A tyrosine with a lysine one helical turn away marks the site studied here on the target, a bacterial NAD(P)-dependent dehydrogenase. The binder is a three-helix minibinder of 63 residues. All structures and binding changes are computed predictions, not laboratory measurements.

Target sequence: MHGSGAMRLKYKVALVTGAGRGLGHAIAGQFAREGAHVFCCDVDESAAWACAEQILAEGGSAAAIAIDVADRAAIPAMAAQALAEQGQVDIVCNNAGVLDDFRPAADTDDALWDRVLAINLTAPFLISRAFIPSMLENGGGTFVNLASMAGLIAQAGGTAYTVSKHGVIGLTRQISADYGQRGIRANAICPGSIDTAMSRDFLKDAPEVQAIVDSVPAGRMGRPEEIAELATYLASDSSGFIHGAAMVIDGGWTIR

Starting binder sequence: MKTDEEKSQETLEYLRRRVEEHGSPSPVYRFLLGFLANADDMDEEEQERLAKVLRKLLKEMRK

Computed backbone of the complex, before any changes:
Amino acid sequence: MHGSGAMRLKYKVALVTGAGRGLGHAIAGQFAREGAHVFCCDVDESAAWACAEQILAEGGSAAAIAIDVADRAAIPAMAAQALAEQGQVDIVCNNAGVLDDFRPAADTDDALWDRVLAINLTAPFLISRAFIPSMLENGGGTFVNLASMAGLIAQAGGTAYTVSKHGVIGLTRQISADYGQRGIRANAICPGSIDTAMSRDFLKDAPEVQAIVDSVPAGRMGRPEEIAELATYLASDSSGFIHGAAMVIDGGWTIR
Amino acid sequence: MKTDEEKSQETLEYLRRRVEEHGSPSPVYRFLLGFLANADDMDEEEQERLAKVLRKLLKEMRK
Repeated sequence: MHGSGAMRLKYKVALVTGAGRGLGHAIAGQFAREGAHVFCCDVDESAAWACAEQILAEGGSAAAIAIDVADRAAIPAMAAQALAEQGQVDIVCNNAGVLDDFRPAADTDDALWDRVLAINLTAPFLISRAFIPSMLENGGGTFVNLASMAGLIAQAGGTAYTVSKHGVIGLTRQISADYGQRGIRANAICPGSIDTAMSRDFLKDAPEVQAIVDSVPAGRMGRPEEIAELATYLASDSSGFIHGAAMVIDGGWTIR
Repeated sequence: MKTDEEKSQETLEYLRRRVEEHGSPSPVYRFLLGFLANADDMDEEEQERLAKVLRKLLKEMRK
């Protein structure tokens, strides 16, 4: 079903990390349907290009950037490329992330800790730092950061993942507090269970899990499109009074 | 250096202990939330391995 009347991001330039699959792909597509030019960023070059090509085929505007956000040096180059091509970036969606195999603290080796923090936390900081000056020159901008329920509670990920997602919420709050009066907003999205091919396949083989999912207040898992709609709202001028929020969208999973 | 089988066994033992200590399925709910909500942050091999651990734990809990 198309949101045919909505062009809430017309004339905006957006950059989405992890755009090659999953939530990032859904967010990039929705931003483009709402009128944004979208930089589809992913470490998987072919997936980034496929995301951009799909947007172009649907009549939208997009370009692909292959980038490993764990590579600190690549981030200034990506920002320079985006700014050279479009003159501005108004919307940054920090979505790229990796899980930590649910490892507790004593079982988290240095390499796992460093990799999870580099991708999930340091990269959003570096990307934000790279775009904030241009946003200030242009009178504002918005960050939409994909956190997790692991950014609000423990034991919904391992130690490195939980710390990284709590850190994303802290980063979000700090940016909005420091730059809000100069037109920059930052907000985080904390999704619950999402209906994907993986989750559907898992639930077929685990009917007792399906019963748990059915018992949440919403009675179901969320859809990627519902996350993308929230991201689009937070990216748009319609959410101008929302600063530094951690937006739970989990069907009511964690309220009980 | 731990193998995938050793990591899976450690995760299973950790979850068994938490369920036993807590005396309720609450730790399973939280782990399940993390597994289903954070799938985008796992590759396919990780997803399959953790799904297998969860299925084994859930079968044990049915007893």

In the starting model, binder Asn38 and Asp41 hydrogen-bond to that tyrosine, Tyr161, while helices 2 and 3 rest against target Phe102 and Phe202. Each design is compared with the parent sequence, the best one at that point. Replaced residues always belong to the binder, and their contact partners to the target.

## Design 1

Glu10→Asp + Leu50→Ala + Leu58→Asn alters a salt bridge to Arg103, a contact with Phe102, and packing against Glu208 and Val209, respectively. The design is a far poorer predicted binder. It cannot be placed reliably on the target, so its contacts are unknown. Removing two leucines from helix 3 may undermine both fold and interface.

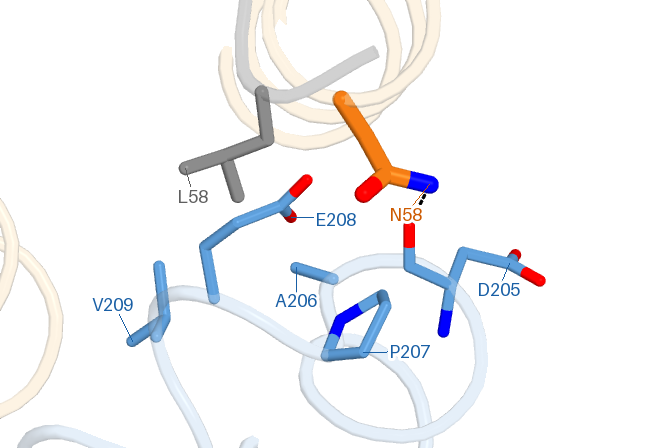
Leu58→Asn near target Glu208 and Val209, with the old side chain gray, the new one orange and target residues blue. Here and below, any dashes link polar atoms that lie close in one sampled model; the discussion ignores those that don't recur across predictions.

## Design 2

In Leu33→Met + Arg49→Tyr, the original leucine lies against Trp253 and the arginine pairs with Asp101. The result is a poorer predicted binder. Met33 adds Ile212 as a partner, but Tyr49 makes no lasting contact. Losing the arginine may outweigh the added packing, although the two effects are not separated here.

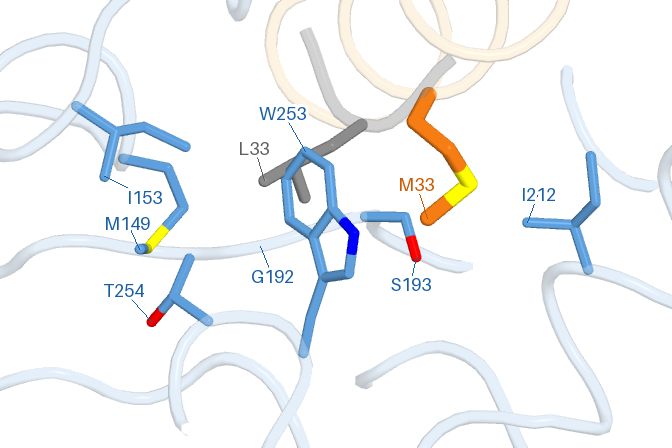
Leu33→Met beside target Ile212 and Trp253.

## Design 3

Arg30→Ser + Gln47→Glu + Arg55→Lys replaces an arginine that spans Ile153, Gln155 and Ala156 and bonds to the Ala154 backbone, along with residues touching Met198 and Phe202. This gives a poorer predicted binder. Glu47 and Lys55 keep their partners, and Lys55 adds a salt bridge to Asp205. Ser30 only grazes Gln155, making it the likeliest cause.

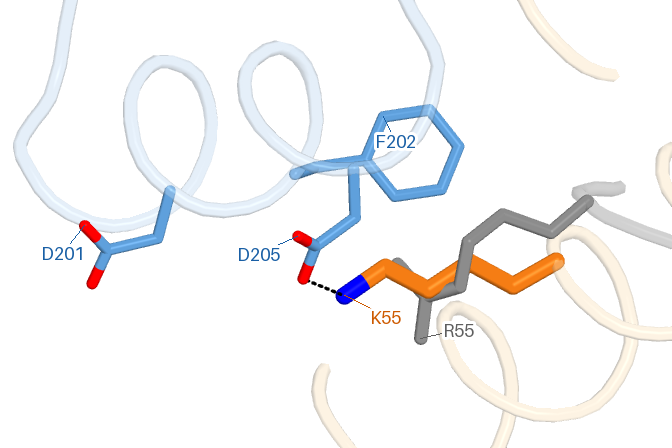
Arg55→Lys with target Asp201, Phe202 and Asp205.

## Design 4

Tyr14→Ile + Leu33→Met changes the helix 1 contact with Pro104 and the helix 2 contact with Trp253. The design is a better predicted binder, and both replacements enter the parent sequence. Ile14 meets Arg103, Pro104 and Asp107, while the flexible Met33 reaches Ile212, Val213 and Trp253. Binder Thr11 gains a hydrogen bond to Asp101, and binder Arg17 a salt bridge to Asp107. Closer seating of helix 1 and broader nonpolar packing may both contribute.

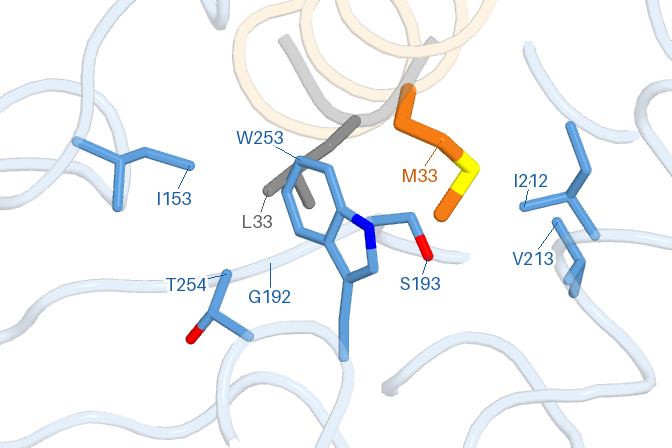
Leu33→Met among target Ile212, Val213 and Trp253.

## Design 5

Asn38→His + Gln47→Met replaces an asparagine hydrogen-bonded to Ser148, Tyr161 and the Ala156 backbone, and a glutamine lying on Met198. A poorer predicted binder results. Met47 keeps its partner, but His38 lacks the Ala156 bond, and binder Asp41 loses its backbone bond to Leu99. The bulkier ring probably disturbs this closely fitted polar network.

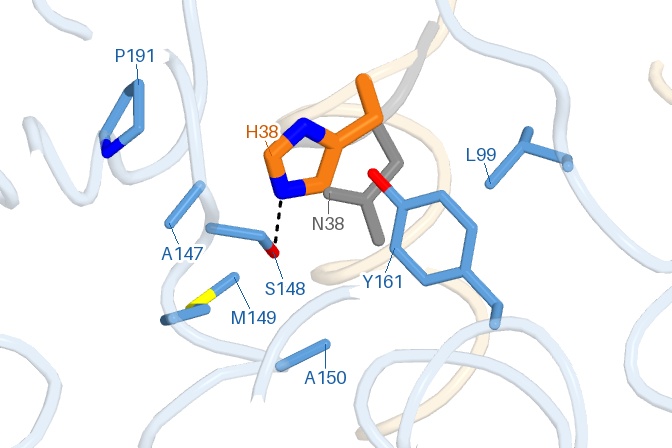
Asn38→His near target Leu99, Ser148 and Tyr161.

## Design 6

Phe35→Ile + Leu54→Phe alters two residues that contact Phe202, with Phe35 also touching Phe102 and Met198. The pair makes a poorer predicted binder. Ile35 no longer reaches Met198, Phe54 lies against Ala206 and Val209 instead, and binder Arg55 loses Asp201 and Phe202. Both positions stay hydrophobic, suggesting that shape matters in this patch.

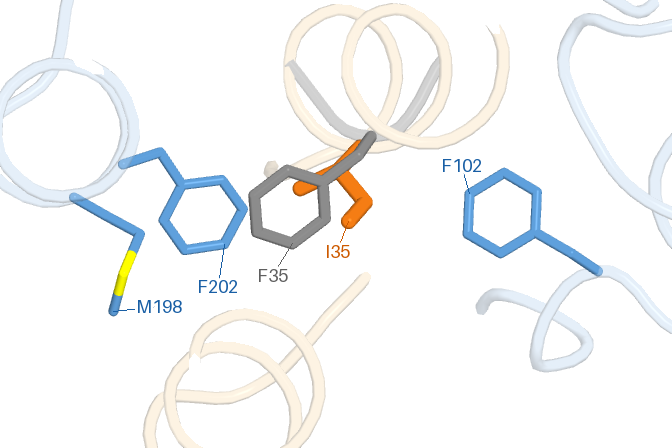
Phe35→Ile with target Phe102, Met198 and Phe202.

## Design 7

Arg18→Asn shortens a helix 1 residue that only brushes Pro104 and Gln155 in the parent sequence. Predicted binding is essentially unchanged, and the replacement is not kept. Asn18 has no stable partner, consistent with a peripheral position that contributes little.

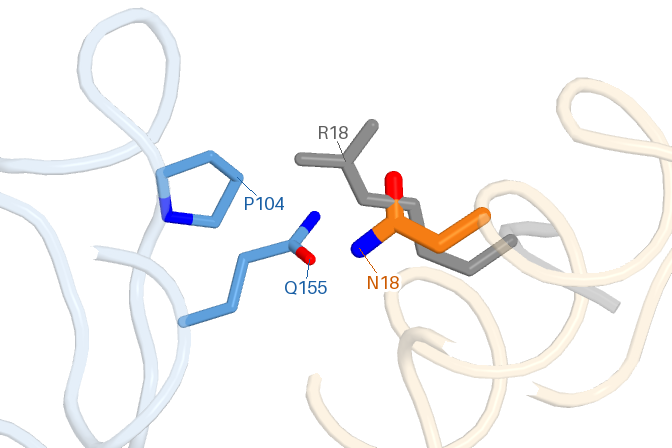
Arg18→Asn near target Pro104 and Gln155.

## Design 8

In Arg30→Ile + Leu58→Ile, the outgoing arginine touches Gln155 and bonds to the Ala154 backbone, while the leucine contacts Glu208. The design is a poorer predicted binder. Both isoleucines preserve the packing, but the Ile30 side chain cannot form a hydrogen bond. That may explain the decline, as may the loss of binder Arg17's salt bridge to Asp107.

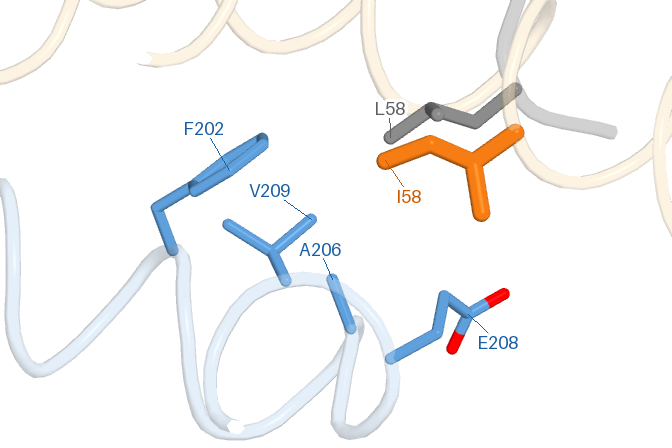
Leu58→Ile near target Ala206, Glu208 and Val209.

## Design 9

Glu10→Ile + Arg30→Tyr + Ala37→Ser changes the salt bridge to Arg103, the contacts with Ala154 and Gln155, and the packing on Gly192. This combination is a poorer predicted binder. The new residues touch Arg103, Gln155 and Gly192, but the salt bridge and the Ala154 bond are gone. These polar losses are plausible causes, though no replacement is isolated.

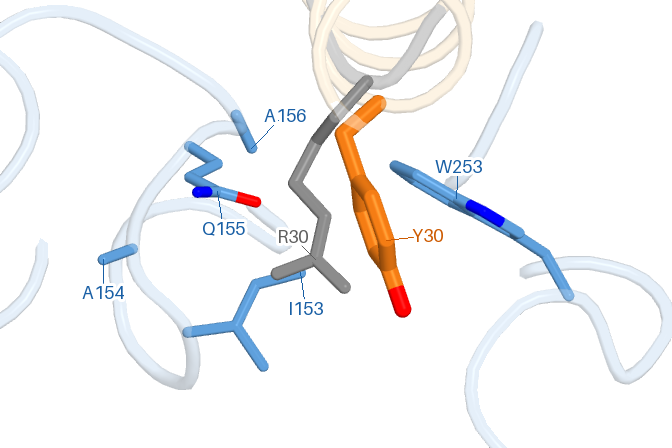
Arg30→Tyr beside target Ala154 and Gln155.

## Design 10

Ala37→Val + Asn38→Gln enlarges two residues at the end of helix 2, one resting on Gly192 and the other bonded to Ser148, Tyr161 and Ala156. The outcome is a far poorer predicted binder. Val37 adds contact with Ser193, but Gln38 loses the bonds to Ser148 and Tyr161, and binder Leu36 loses its backbone bond to Ile194. The pocket appears too tight for the combined bulk.

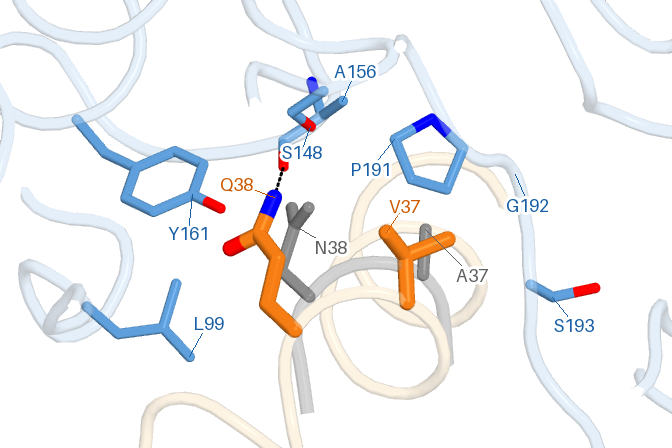
Ala37→Val + Asn38→Gln with target Ser148, Tyr161, Gly192 and Ser193.

## Design 11

Ala39→Gln lengthens a loop residue that makes only glancing contact with Arg21 and Met198. The design is a better predicted binder and becomes the parent sequence. Gln39 hydrogen-bonds to Thr196 and the Ile194 backbone while lying against Thr196 and Met198. The gain belongs to this single replacement, probably because its amide reaches polar groups that alanine cannot engage.

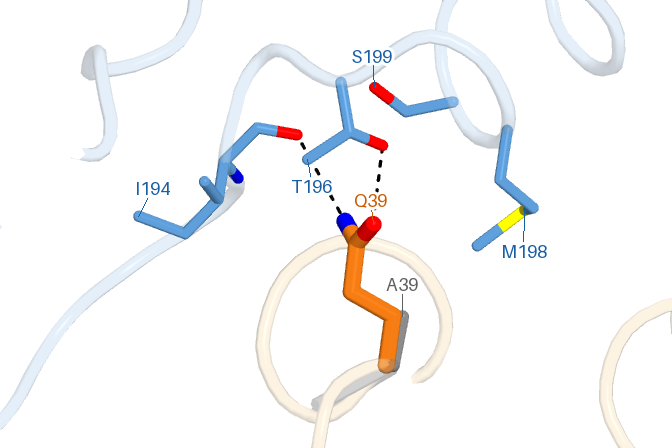
Ala39→Gln with target Ile194, Thr196 and Met198.

## Design 12

Ala37→Ser adds a hydroxyl to the residue resting on Gly192. It yields a comparable predicted binder, so alanine stays. Ser37 bonds to the backbones of Gly192 and Ser193, but these bonds may merely repay the cost of removing the hydroxyl from water.

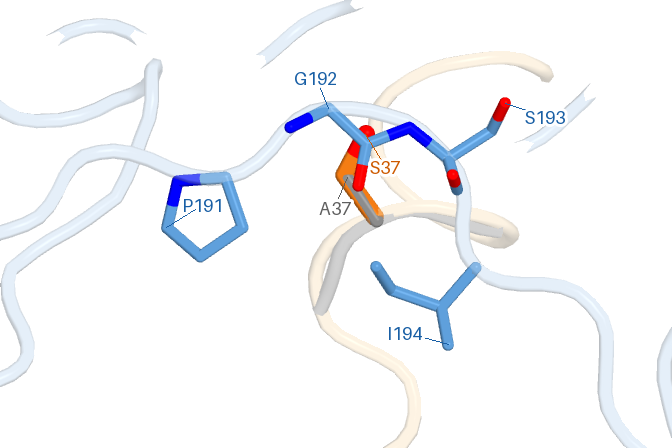
Ala37→Ser beside target Gly192 and Ser193.

## Design 13

Thr11→Tyr replaces a small helix 1 residue hydrogen-bonded to Asp101. The design is a poorer predicted binder. Tyr11 bonds to both the side chain and backbone of Asp101, yet binder Ile14, Arg30 and Phe31 lose contact with Asp107, Ile153 and Gln155, respectively. The large ring may gain its local contacts by displacing its neighbors.

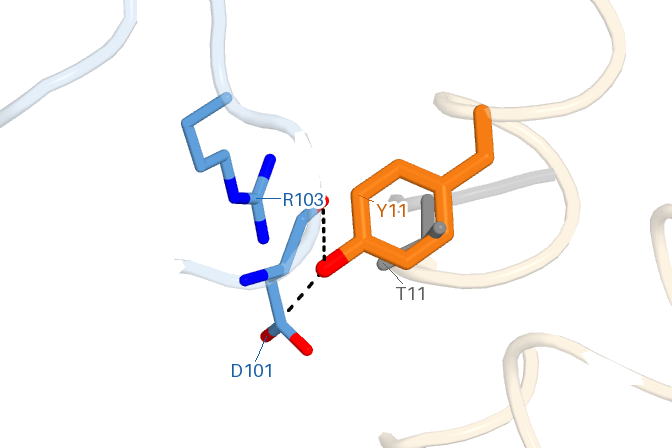
Thr11→Tyr near target Asp101 and Arg103.

## Design 14

Thr11→Tyr + Tyr29→Trp again alters the bond to Asp101, and enlarges the helix 2 ring lying on Ile212. This too is a poorer predicted binder. Trp29 keeps its partner, Tyr11 now rests on Phe102, and binder Ile14 again loses Asp107. The recurrence supports crowding at position 11, although binder Met33 also loses Ile212.

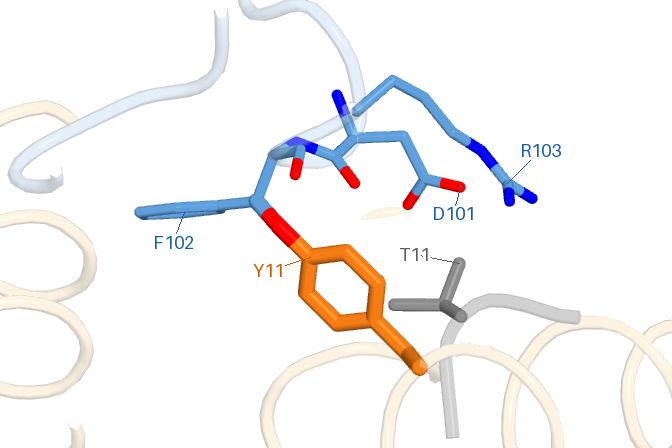
Thr11→Tyr with target Asp101, Phe102 and Arg103.

## Design 15

Gln39→Thr shortens the loop residue bonded to Ile194 and Thr196. The replacement gives a poorer predicted binder. Thr39 retains only the Met198 contact. Together with the alanine comparison, this suggests that the position needs reach as well as polarity.

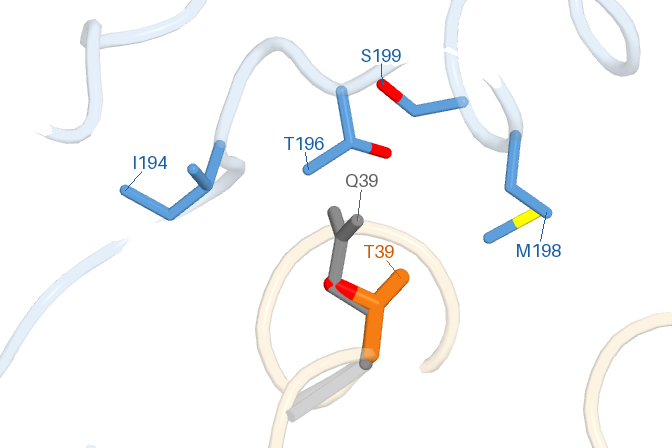
Gln39→Thr with target Ile194, Thr196 and Met198.

## Design 16

Thr11→Val + Arg30→Asn + Leu32→Ala replaces the threonine bonded to Asp101, the arginine contacting Ile153, Ala154 and Gln155, and a leucine touching Phe202 and Val209. The design is a better predicted binder, and all three are carried forward. Val11 lies against Asp101, Asn30 hydrogen-bonds to Gln155, and Ala32 keeps only Val209. Asparagine supplies a bond that serine, isoleucine and tyrosine do not make here, which may help. However, the contacts do not clearly explain the gain, and no one replacement can be credited.

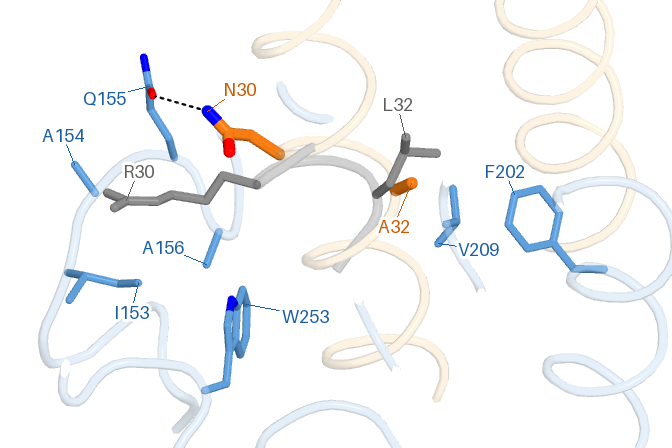
Arg30→Asn + Leu32→Ala near target Gln155, Phe202 and Val209.

## Design 17

Lys7→Phe + Arg55→Lys changes a lysine at the fringe of Asp101 and Arg103, and an arginine that pairs with Asp201 and touches Phe202. Predicted binding stays about level, and neither is kept. Phe7 remains peripheral, while Lys55 keeps Phe202 and pairs with Asp205, apparently an even trade. Binder Arg49 loses its salt bridge to Asp101, so that bridge alone may not explain design 2.

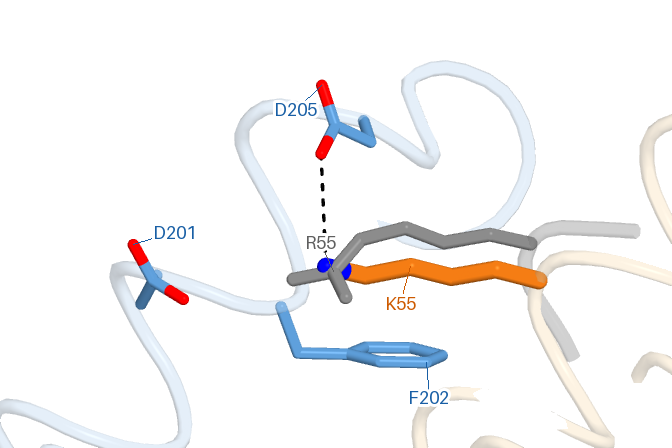
Arg55→Lys beside target Asp201, Phe202 and Asp205.

## What the predictions favor

Design 16 is the best overall and a far better predicted binder than the start. It carries Thr11→Val + Tyr14→Ile + Arg30→Asn + Leu32→Ala + Leu33→Met + Ala39→Gln.

Final binder sequence: MKTDEEKSQEVLEILRRRVEEHGSPSPVYNFAMGFLANQDDMDEEEQERLAKVLRKLLKEMRK

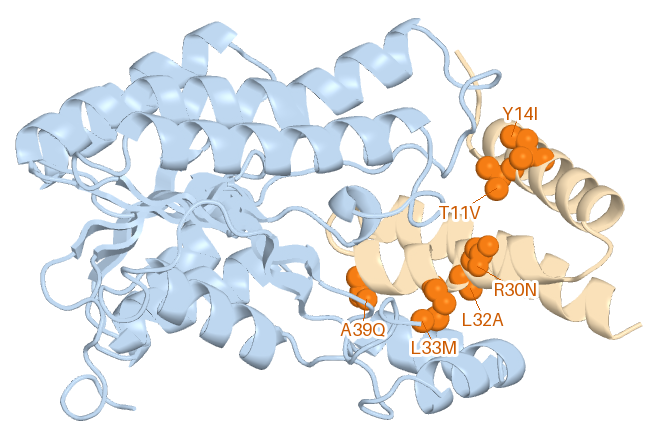
The final complex, with the target pale blue, the binder pale orange and side chains that differ from the start as orange spheres.

The predictions favor a closely fitted polar anchor at the end of helix 2 and in the following loop. Binder Asn38 bonds to target Ser148, Tyr161 and Ala156, and binder Gln39, the only isolated improvement, reaches target Ile194 and Thr196. Binder Asp41, never varied, engages target Tyr161 and Lys165. Position 37 suits a small residue, either alanine or serine.

Around this anchor, the models favor nonpolar side chains of matching shape. Binder Phe31 and Leu50 cover target Phe102, binder Phe35 and Leu54 cover target Phe202, binder Leu58 meets target Val209, and binder Met33 spans target Ile212, Val213 and Trp253. The best design also has compact residues at binder positions 11 and 14, a hydrogen-bonding side chain at 30, and Glu10, Arg17 and Arg49 opposite complementary charges, although most of this evidence comes from combined replacements.

The predictions disfavor enlarging positions 37 and 38 together, shortening Gln39 and placing tyrosine at position 11. With less certainty, they also disfavor replacing Asn38 or the helix 3 leucines at the interface. An added hydrogen bond does not by itself improve predicted binding, so each should be weighed against the contacts lost around it.